# Side-chain chemistry of a minibinder against a Streptomyces DUF5753 protein

The site on this DUF5753 domain-containing protein from Streptomyces posed a mixed chemical problem. Its helices exposed leucine, methionine and aromatic side chains among small polar residues, with charges of both signs nearby. A binder had to cover the nonpolar surface without leaving polar groups buried and unpaired. All structures and effects here were computed, and none was confirmed by experiment.

Target sequence: MAAAESRRAEQLQVLKEFVAKAQEAERVAYSRPDPWGDDENGWMTGAGPVMTTLWTASGNVMLLCDEALHEPVRLYGYALNQAVWRDIGDTEVNEHLETHKTAFMTAARKSLASG

Starting binder, 66 residues: MRFEDYSPQALRRVEQFVELLRLNLEMIRRGTAGASPRERRFRIAALLAGVQLALPLLLRLVRELN

Structure prediction before any mutation:
């Protein structure tokens, strides 16, 4: 009983952290200069730690949470990476992320409900 | 710490983690075809640093599953 409750609490915490880091990455993506000015290198240096913490949070979900969450988390994290680096052409950041965010939230809700 | 010290469940968790890293590296490599060398370096470094920071959790789970 206590071990299962502790594991579920840890799973919830890891998911909350991933959501928080995903939101931070999204804010960074919106703040990217377009066009680049003198601040390209400064922005890139700032974006690195944000992406690092996102990758860590993603890995922790994959280590602790249901296998059903693995692909949604990976694809949403990759889409956030694309948005941060403006690998999205003329697509708006929110438009690029919407499908992946929805898929992740659906999978996370199902995982928490079944556990 | 040797191979014979790991349970099948612990080894599977390590294998899953390595495969995740491989898939993410491949996706970054494919996505940086038009990126500058500096941008490519930052994207790869961020991923590798993130993997490094997840290692304590991996190691804890390996010990618990063993």

The binder laid two helices across the site, joined by a loop. Each trial was compared with the baseline, meaning the best design up to that point, and edits were carried forward only where stated.

## The ends and middle of helix 2, and the contact with target Tyr78

As a result of E39G and L61E together, predicted affinity decreased. Binder Glu39 had rested against target Met44 and Trp85, and binder Leu61 against target Leu63 and Leu64. A carboxylate would plausibly suit those leucines poorly, but the variant could not be placed reliably, and this trial did not separate the edits.

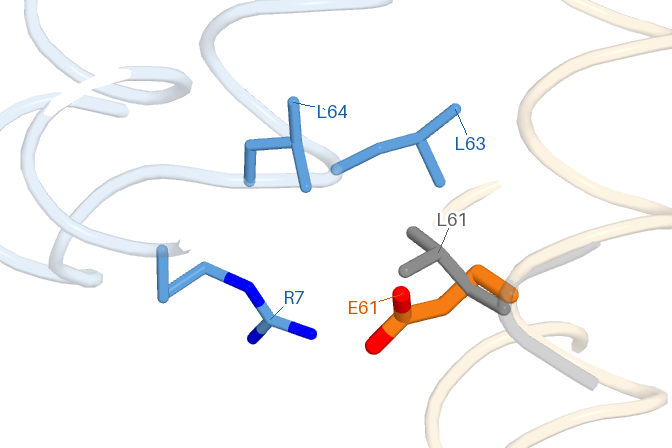
L61E overlaid on the earlier pose, with the old side chain gray, the new one orange, and target Arg7, Leu63 and Leu64 blue. Only one of the repeated predictions is pictured each time, with dashes for its possible hydrogen bonds; a bond that most other predictions lack is treated as absent in the text.

The binder carrying R60V underperformed the baseline in predicted binding. Binder Arg60 had formed a salt bridge with target Glu10, which a short, neutral valine cannot supply. Losing that charge pair was a likely cause, although the variant's position on the target remained uncertain.

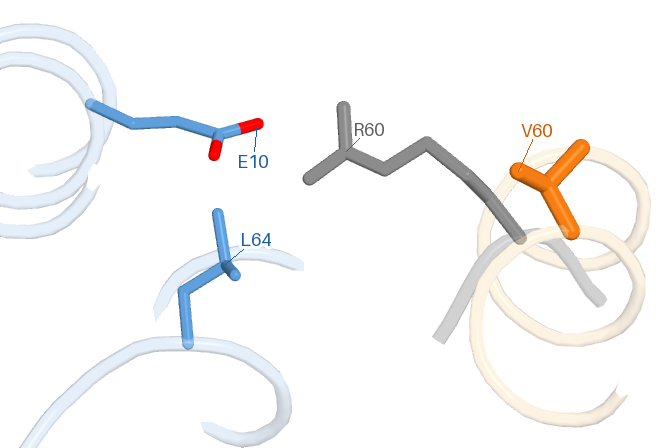
R60V overlaid on the earlier pose, with target Glu10 and Leu64.

For the variant with M27D and G50A, the computed strength of binding shrank. Binder Met27 had lain against target Tyr78, while the backbone of binder Gly50 had hydrogen-bonded to target Thr56. One edit introduced a charge and the other added a methyl group where the chains ran close. With no dependable structure, neither could be singled out.

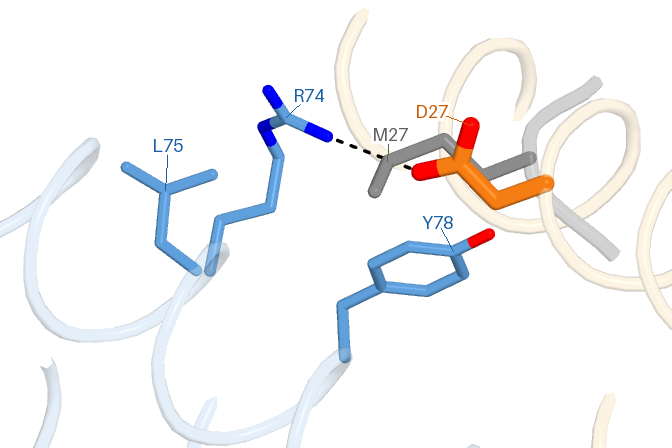
M27D with target Arg74, Leu75 and Tyr78.

The predicted verdict on E39G alone was greatly reduced binding. Glycine removed the side chain that had met target Met44 and Trp85, and may also have loosened the start of binder helix 2. No reliable pose emerged, and the contacts did not explain why the loss was larger than in combination with L61E.

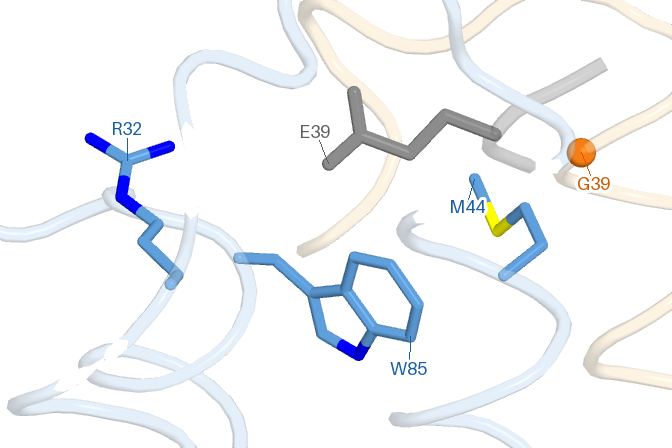
E39G with target Arg32, Met44 and Trp85.

## Around target Trp85, Asp87 and Trp55

As for R43Q, the binder was predicted to bind better, and this variant became the baseline. Binder Arg43 had leaned on target Trp85 and paired with target Asp87. Glutamine gave up the salt bridge, kept the tryptophan contact and hydrogen-bonded to target Asn81, suggesting that a shorter amide fitted this spot well. Nearby, binder Arg38 gained a salt bridge with target Glu40 and contact with target Met44.

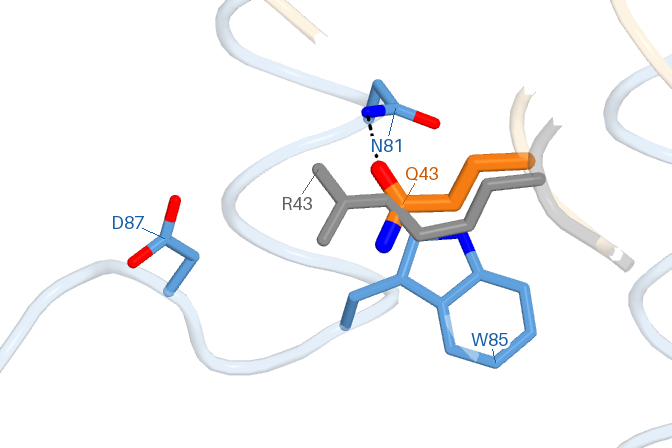
R43Q with target Asn81, Trp85 and Asp87.

T32Y was predicted to be strongly detrimental to binding relative to the baseline. Binder Thr32, at the end of helix 1, had touched target Asp87 and hydrogen-bonded to it. Tyrosine holds its hydroxyl at the far end of a bulky ring and probably could not reproduce that geometry, though the variant gave no trustworthy pose to check.

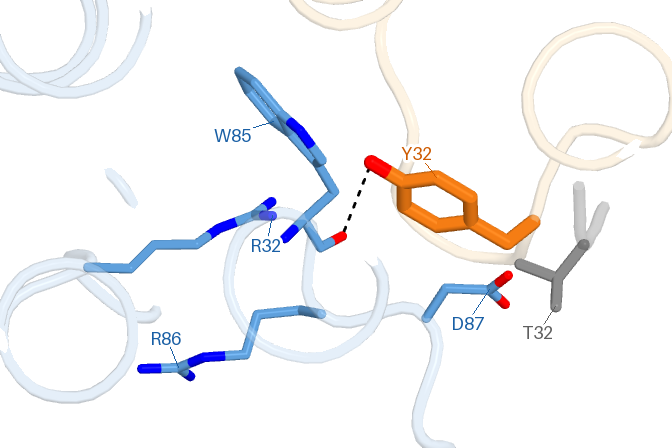
T32Y with target Arg32, Trp85, Arg86 and Asp87.

As a result of G50S, modelled affinity decreased. Serine touched target Trp55 and Thr56, but the backbone hydrogen bond from binder position 50 to Thr56 disappeared, and contacts along binder helix 1 rearranged. Even a small side chain may have disturbed the close approach that glycine allowed.

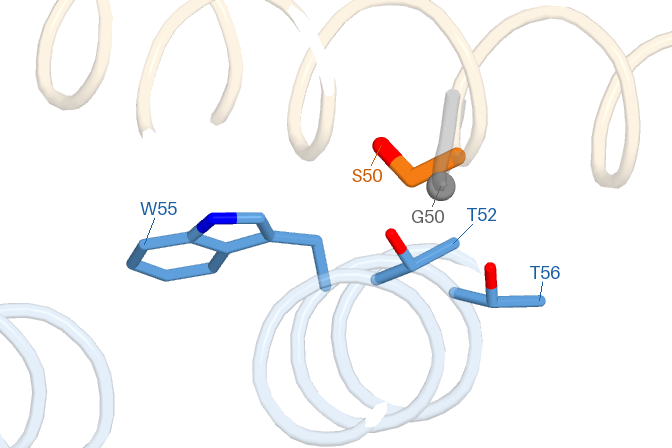
G50S with target Thr52, Trp55 and Thr56.

The binder carrying A35K far outperformed the baseline in predicted binding, and the edit was kept. Ala35, in the binder's loop, had made no consistent contact. Lysine lay against target Asp87 and formed a salt bridge, giving that carboxylate a positive partner again after R43Q. This apparently outweighed the salt bridges lost between binder Arg38 and target Glu40 and between binder Glu39 and target Arg32.

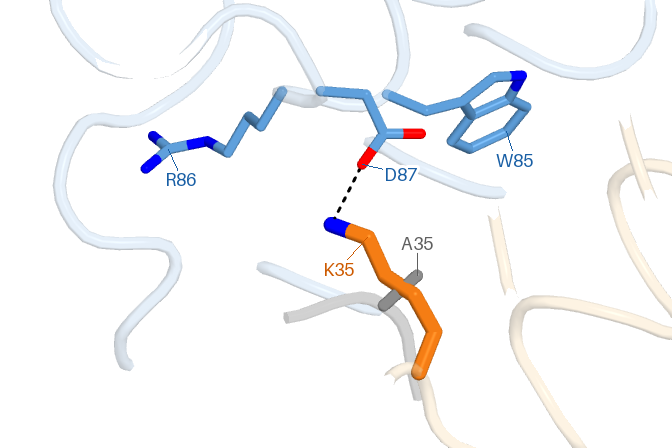
A35K with target Trp85, Arg86 and Asp87.

For the I28W variant, the expected strength of binding shrank. Binder Ile28 had only grazed target Trp55, Tyr78 and Asn81. The larger tryptophan found no lasting contact, and binder Gln43 lost its hydrogen bond to target Asn81, so the ring may have unsettled its neighbors while adding nothing itself.

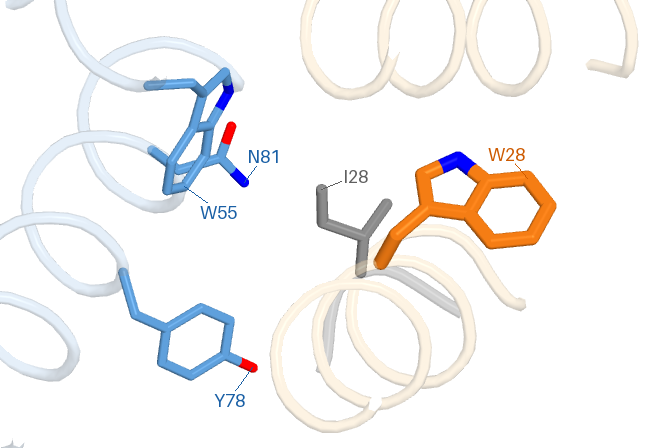
I28W with target Trp55, Tyr78 and Asn81.

## The target helices bearing Arg74 and Leu63

The computed verdict on M27D alone was improved binding, and it joined the baseline. Like methionine, binder Asp27 contacted target Tyr78 and made a backbone hydrogen bond to it, but it added a salt bridge with target Arg74, the probable source of the gain. This cast suspicion on G50A in the earlier pairing, although the baseline had also changed since then.

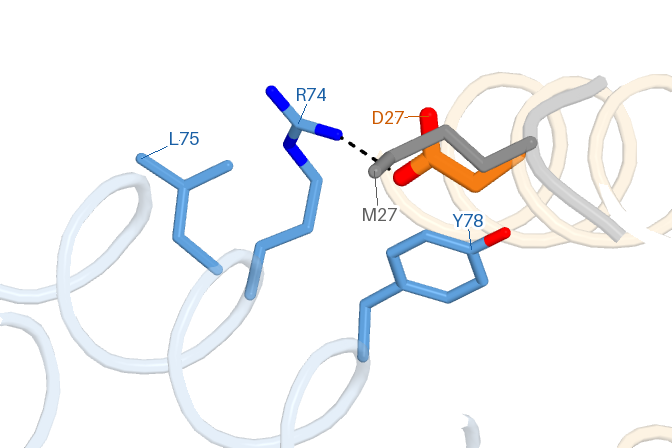
M27D beside target Arg74, Leu75 and Tyr78.

As for L57H, the binder ended up binding far worse in the prediction. Binder Leu57 on helix 2 had sat against target Asn60 and Leu63. Histidine hydrogen-bonded to Asn60 and touched target Leu64, but left Leu63. The new polar bond was apparently a poor exchange for leucine's cover of this nonpolar patch.

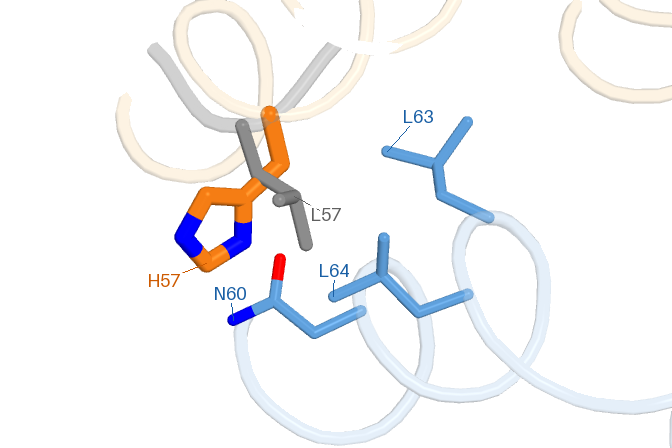
L57H with target Asn60, Leu63 and Leu64.

G31I with L53Y was computed to be highly detrimental to binding. Binder Gly31 had scarcely reached target Tyr78 and Asp87, whereas isoleucine pressed on both and on target Asn81 and Gln82. Binder Tyr53 kept leucine's contact with target Thr56 and added Thr52. However, binder Asp27 lost its backbone hydrogen bond to target Tyr78. Added bulk at either position may have shifted the fit.

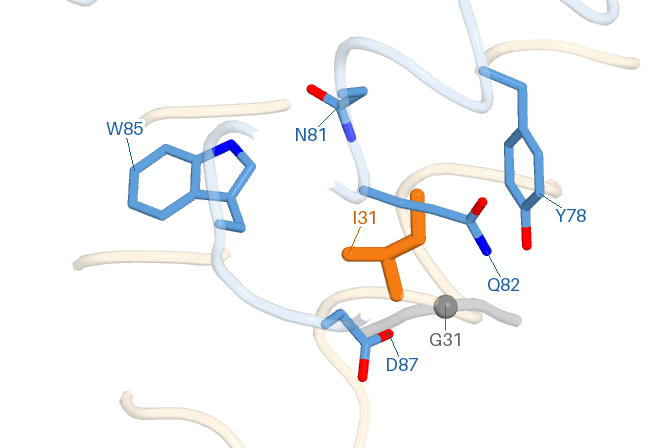
G31I with target Tyr78, Asn81, Gln82, Trp85 and Asp87.

As a result of D27Y, predicted affinity fell. Binder Tyr27 preserved the interactions with target Tyr78 and reached target Leu75, but offered target Arg74 a hydrogen bond in place of a salt bridge. Since aspartate had also ranked above methionine, charge seemed to matter more here than nonpolar surface.

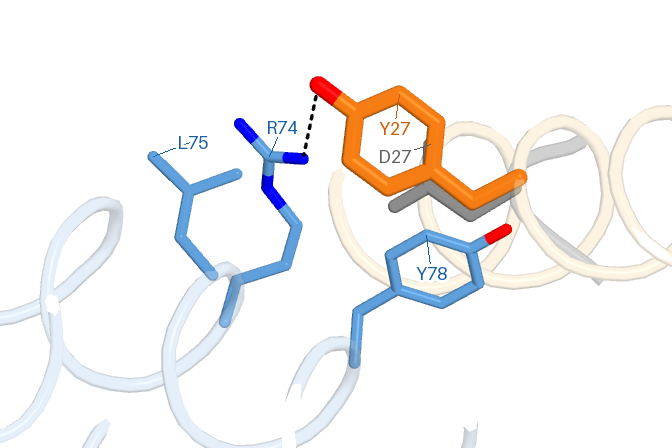
D27Y with target Arg74, Leu75 and Tyr78.

The binder carrying L23K roughly matched the baseline in modelled binding, and the edit was not kept. Both leucine and lysine at binder position 23 lay against target Arg74. Lysine's hydrocarbon stem could presumably stand in for leucine, and its charge formed no new salt bridge.

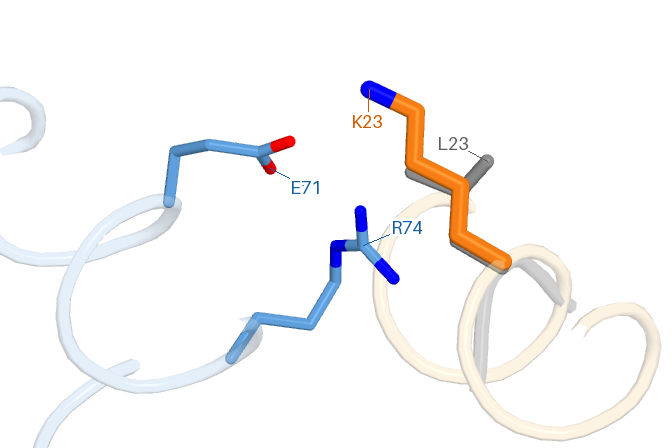
L23K with target Glu71 and Arg74.

## The surface around target Met44

For the F42V variant, the predicted strength of binding shrank sharply. Binder Phe42 on helix 2 had spanned target Met44, Thr45, Gly48 and Trp85, while valine retained only Trp85. It was probably too short to bridge these target helices, and its branching next to the backbone is also less favorable in a helix.

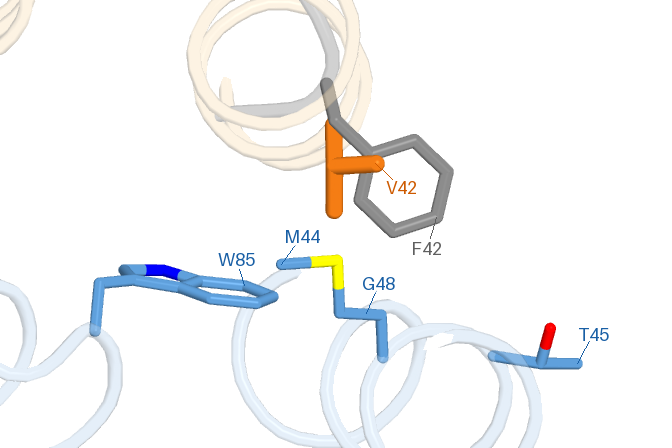
F42V with target Met44, Thr45, Gly48 and Trp85.

The modelled verdict on R38K with A54G was reduced binding. Binder Lys38 kept arginine's hydrogen bond to target Asn41. Binder Ala54 had brushed target Thr56, Gly59, Asn60 and Leu63, and glycine stayed near only Thr56 and Leu63. A more flexible helix or lysine's shorter reach could have contributed, but neither edit was tried alone.

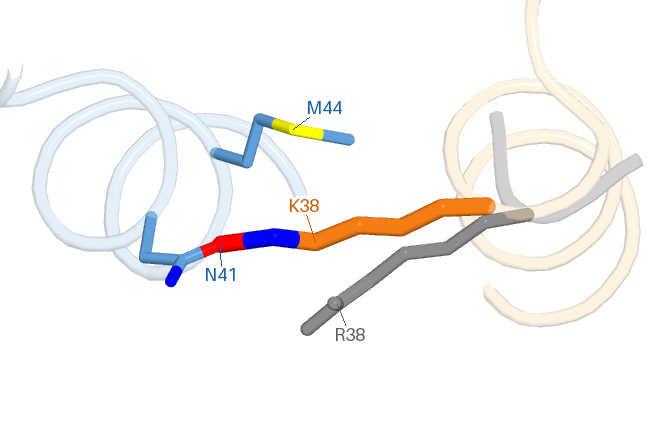
R38K with target Asn41 and Met44.

## Contacts with target Met62, Met44 and the acidic rim

As for L11Q with L20F, the binder was predicted to bind better, and both edits were carried forward. Binder position 11 made no regular target contact before or after. Binder Leu20 had met target Met62 and His70, whereas phenylalanine spread over target Ser58, Gly59, Met62 and Arg74. Binder Gln16 picked up target His70, and binder Asn24 reached target Trp55. A flat ring over small residues was a plausible source of the gain, though L20F was not isolated.

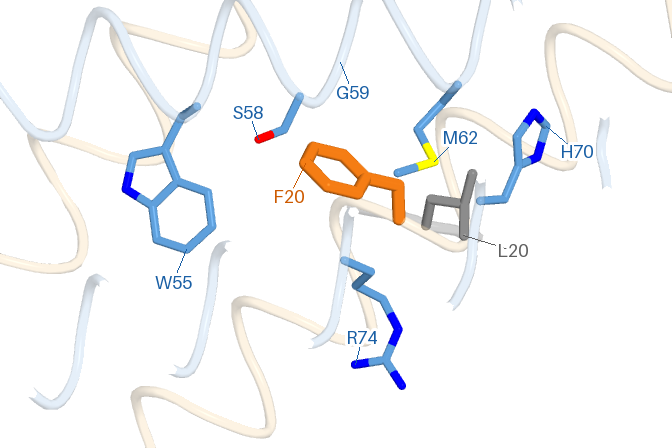
L20F with target Trp55, Ser58, Gly59, Met62, His70 and Arg74.

F42L was expected to be about neutral for binding, and the baseline retained phenylalanine. Binder Leu42 held on to target Met44 and Trp85, while binder Ala46 took over the contact with target Gly48. Set beside valine, this suggested that reach mattered more than aromatic character.

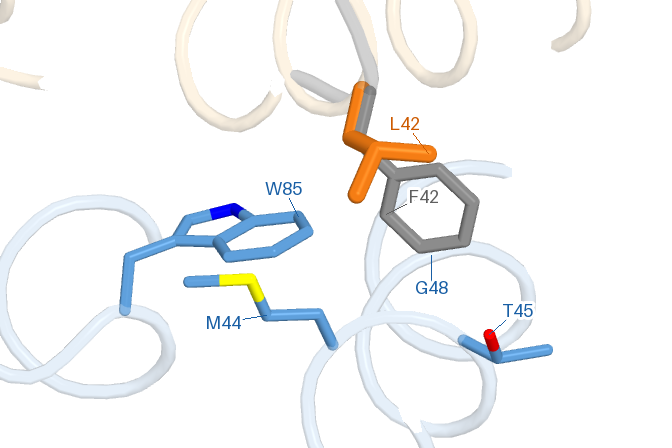
F42L with target Met44, Thr45, Gly48 and Trp85.

As a result of R12N and R60L, computed affinity decreased. Binder Arg12 had formed a salt bridge with target Glu67, as had binder Arg60 with target Glu10, and neither neutral replacement stayed in contact. The result agreed with R60V, but each edit's share of the loss was unknown.

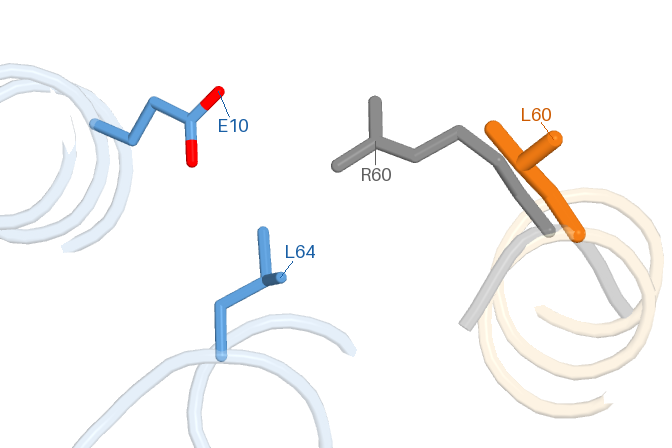
R60L with target Glu10 and Leu64.

## The whole interface

The best design overall carried L11Q, L20F, M27D, A35K and R43Q. It was predicted to bind far better than the starting binder, with a confidently modelled interface.

Its sequence: MRFEDYSPQAQRRVEQFVEFLRLNLEDIRRGTAGKSPRERRFQIAALLAGVQLALPLLLRLVRELN

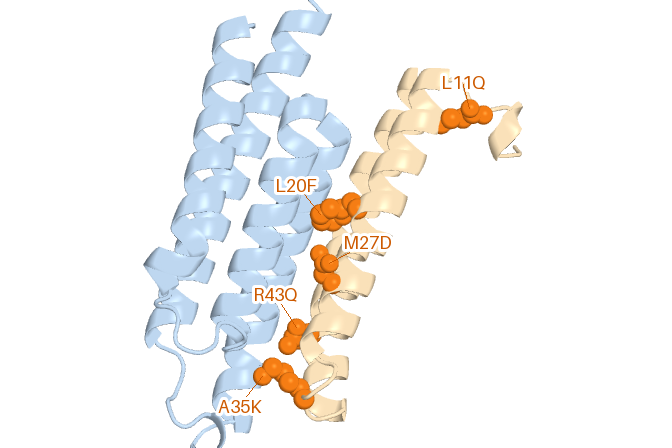
The final complex, with the target pale blue, the binder pale orange and side chains that differ from the start as orange spheres.

The predictions favored a binder that met the target's polar groups with matching partners: Asp27 for target Arg74, Lys35 for target Asp87, Arg60 for target Glu10, and the amide of Gln43 for target Asn81. For the nonpolar surface, they favored leucine at binder position 57 against target Leu63, and phenylalanine or leucine at binder position 42 to reach both target Met44 and Trp85. Support for binder Phe20 and Arg12 came only from paired edits.

The predictions also favored keeping binder Gly50 close to target Thr56 and retaining binder Glu39 over glycine. They argued against large aromatics at binder positions 27, 28 and 32, a short valine at 42 and a polar histidine at 57. Extra contact tended to be a poor trade when added bulk displaced an existing salt bridge or backbone hydrogen bond.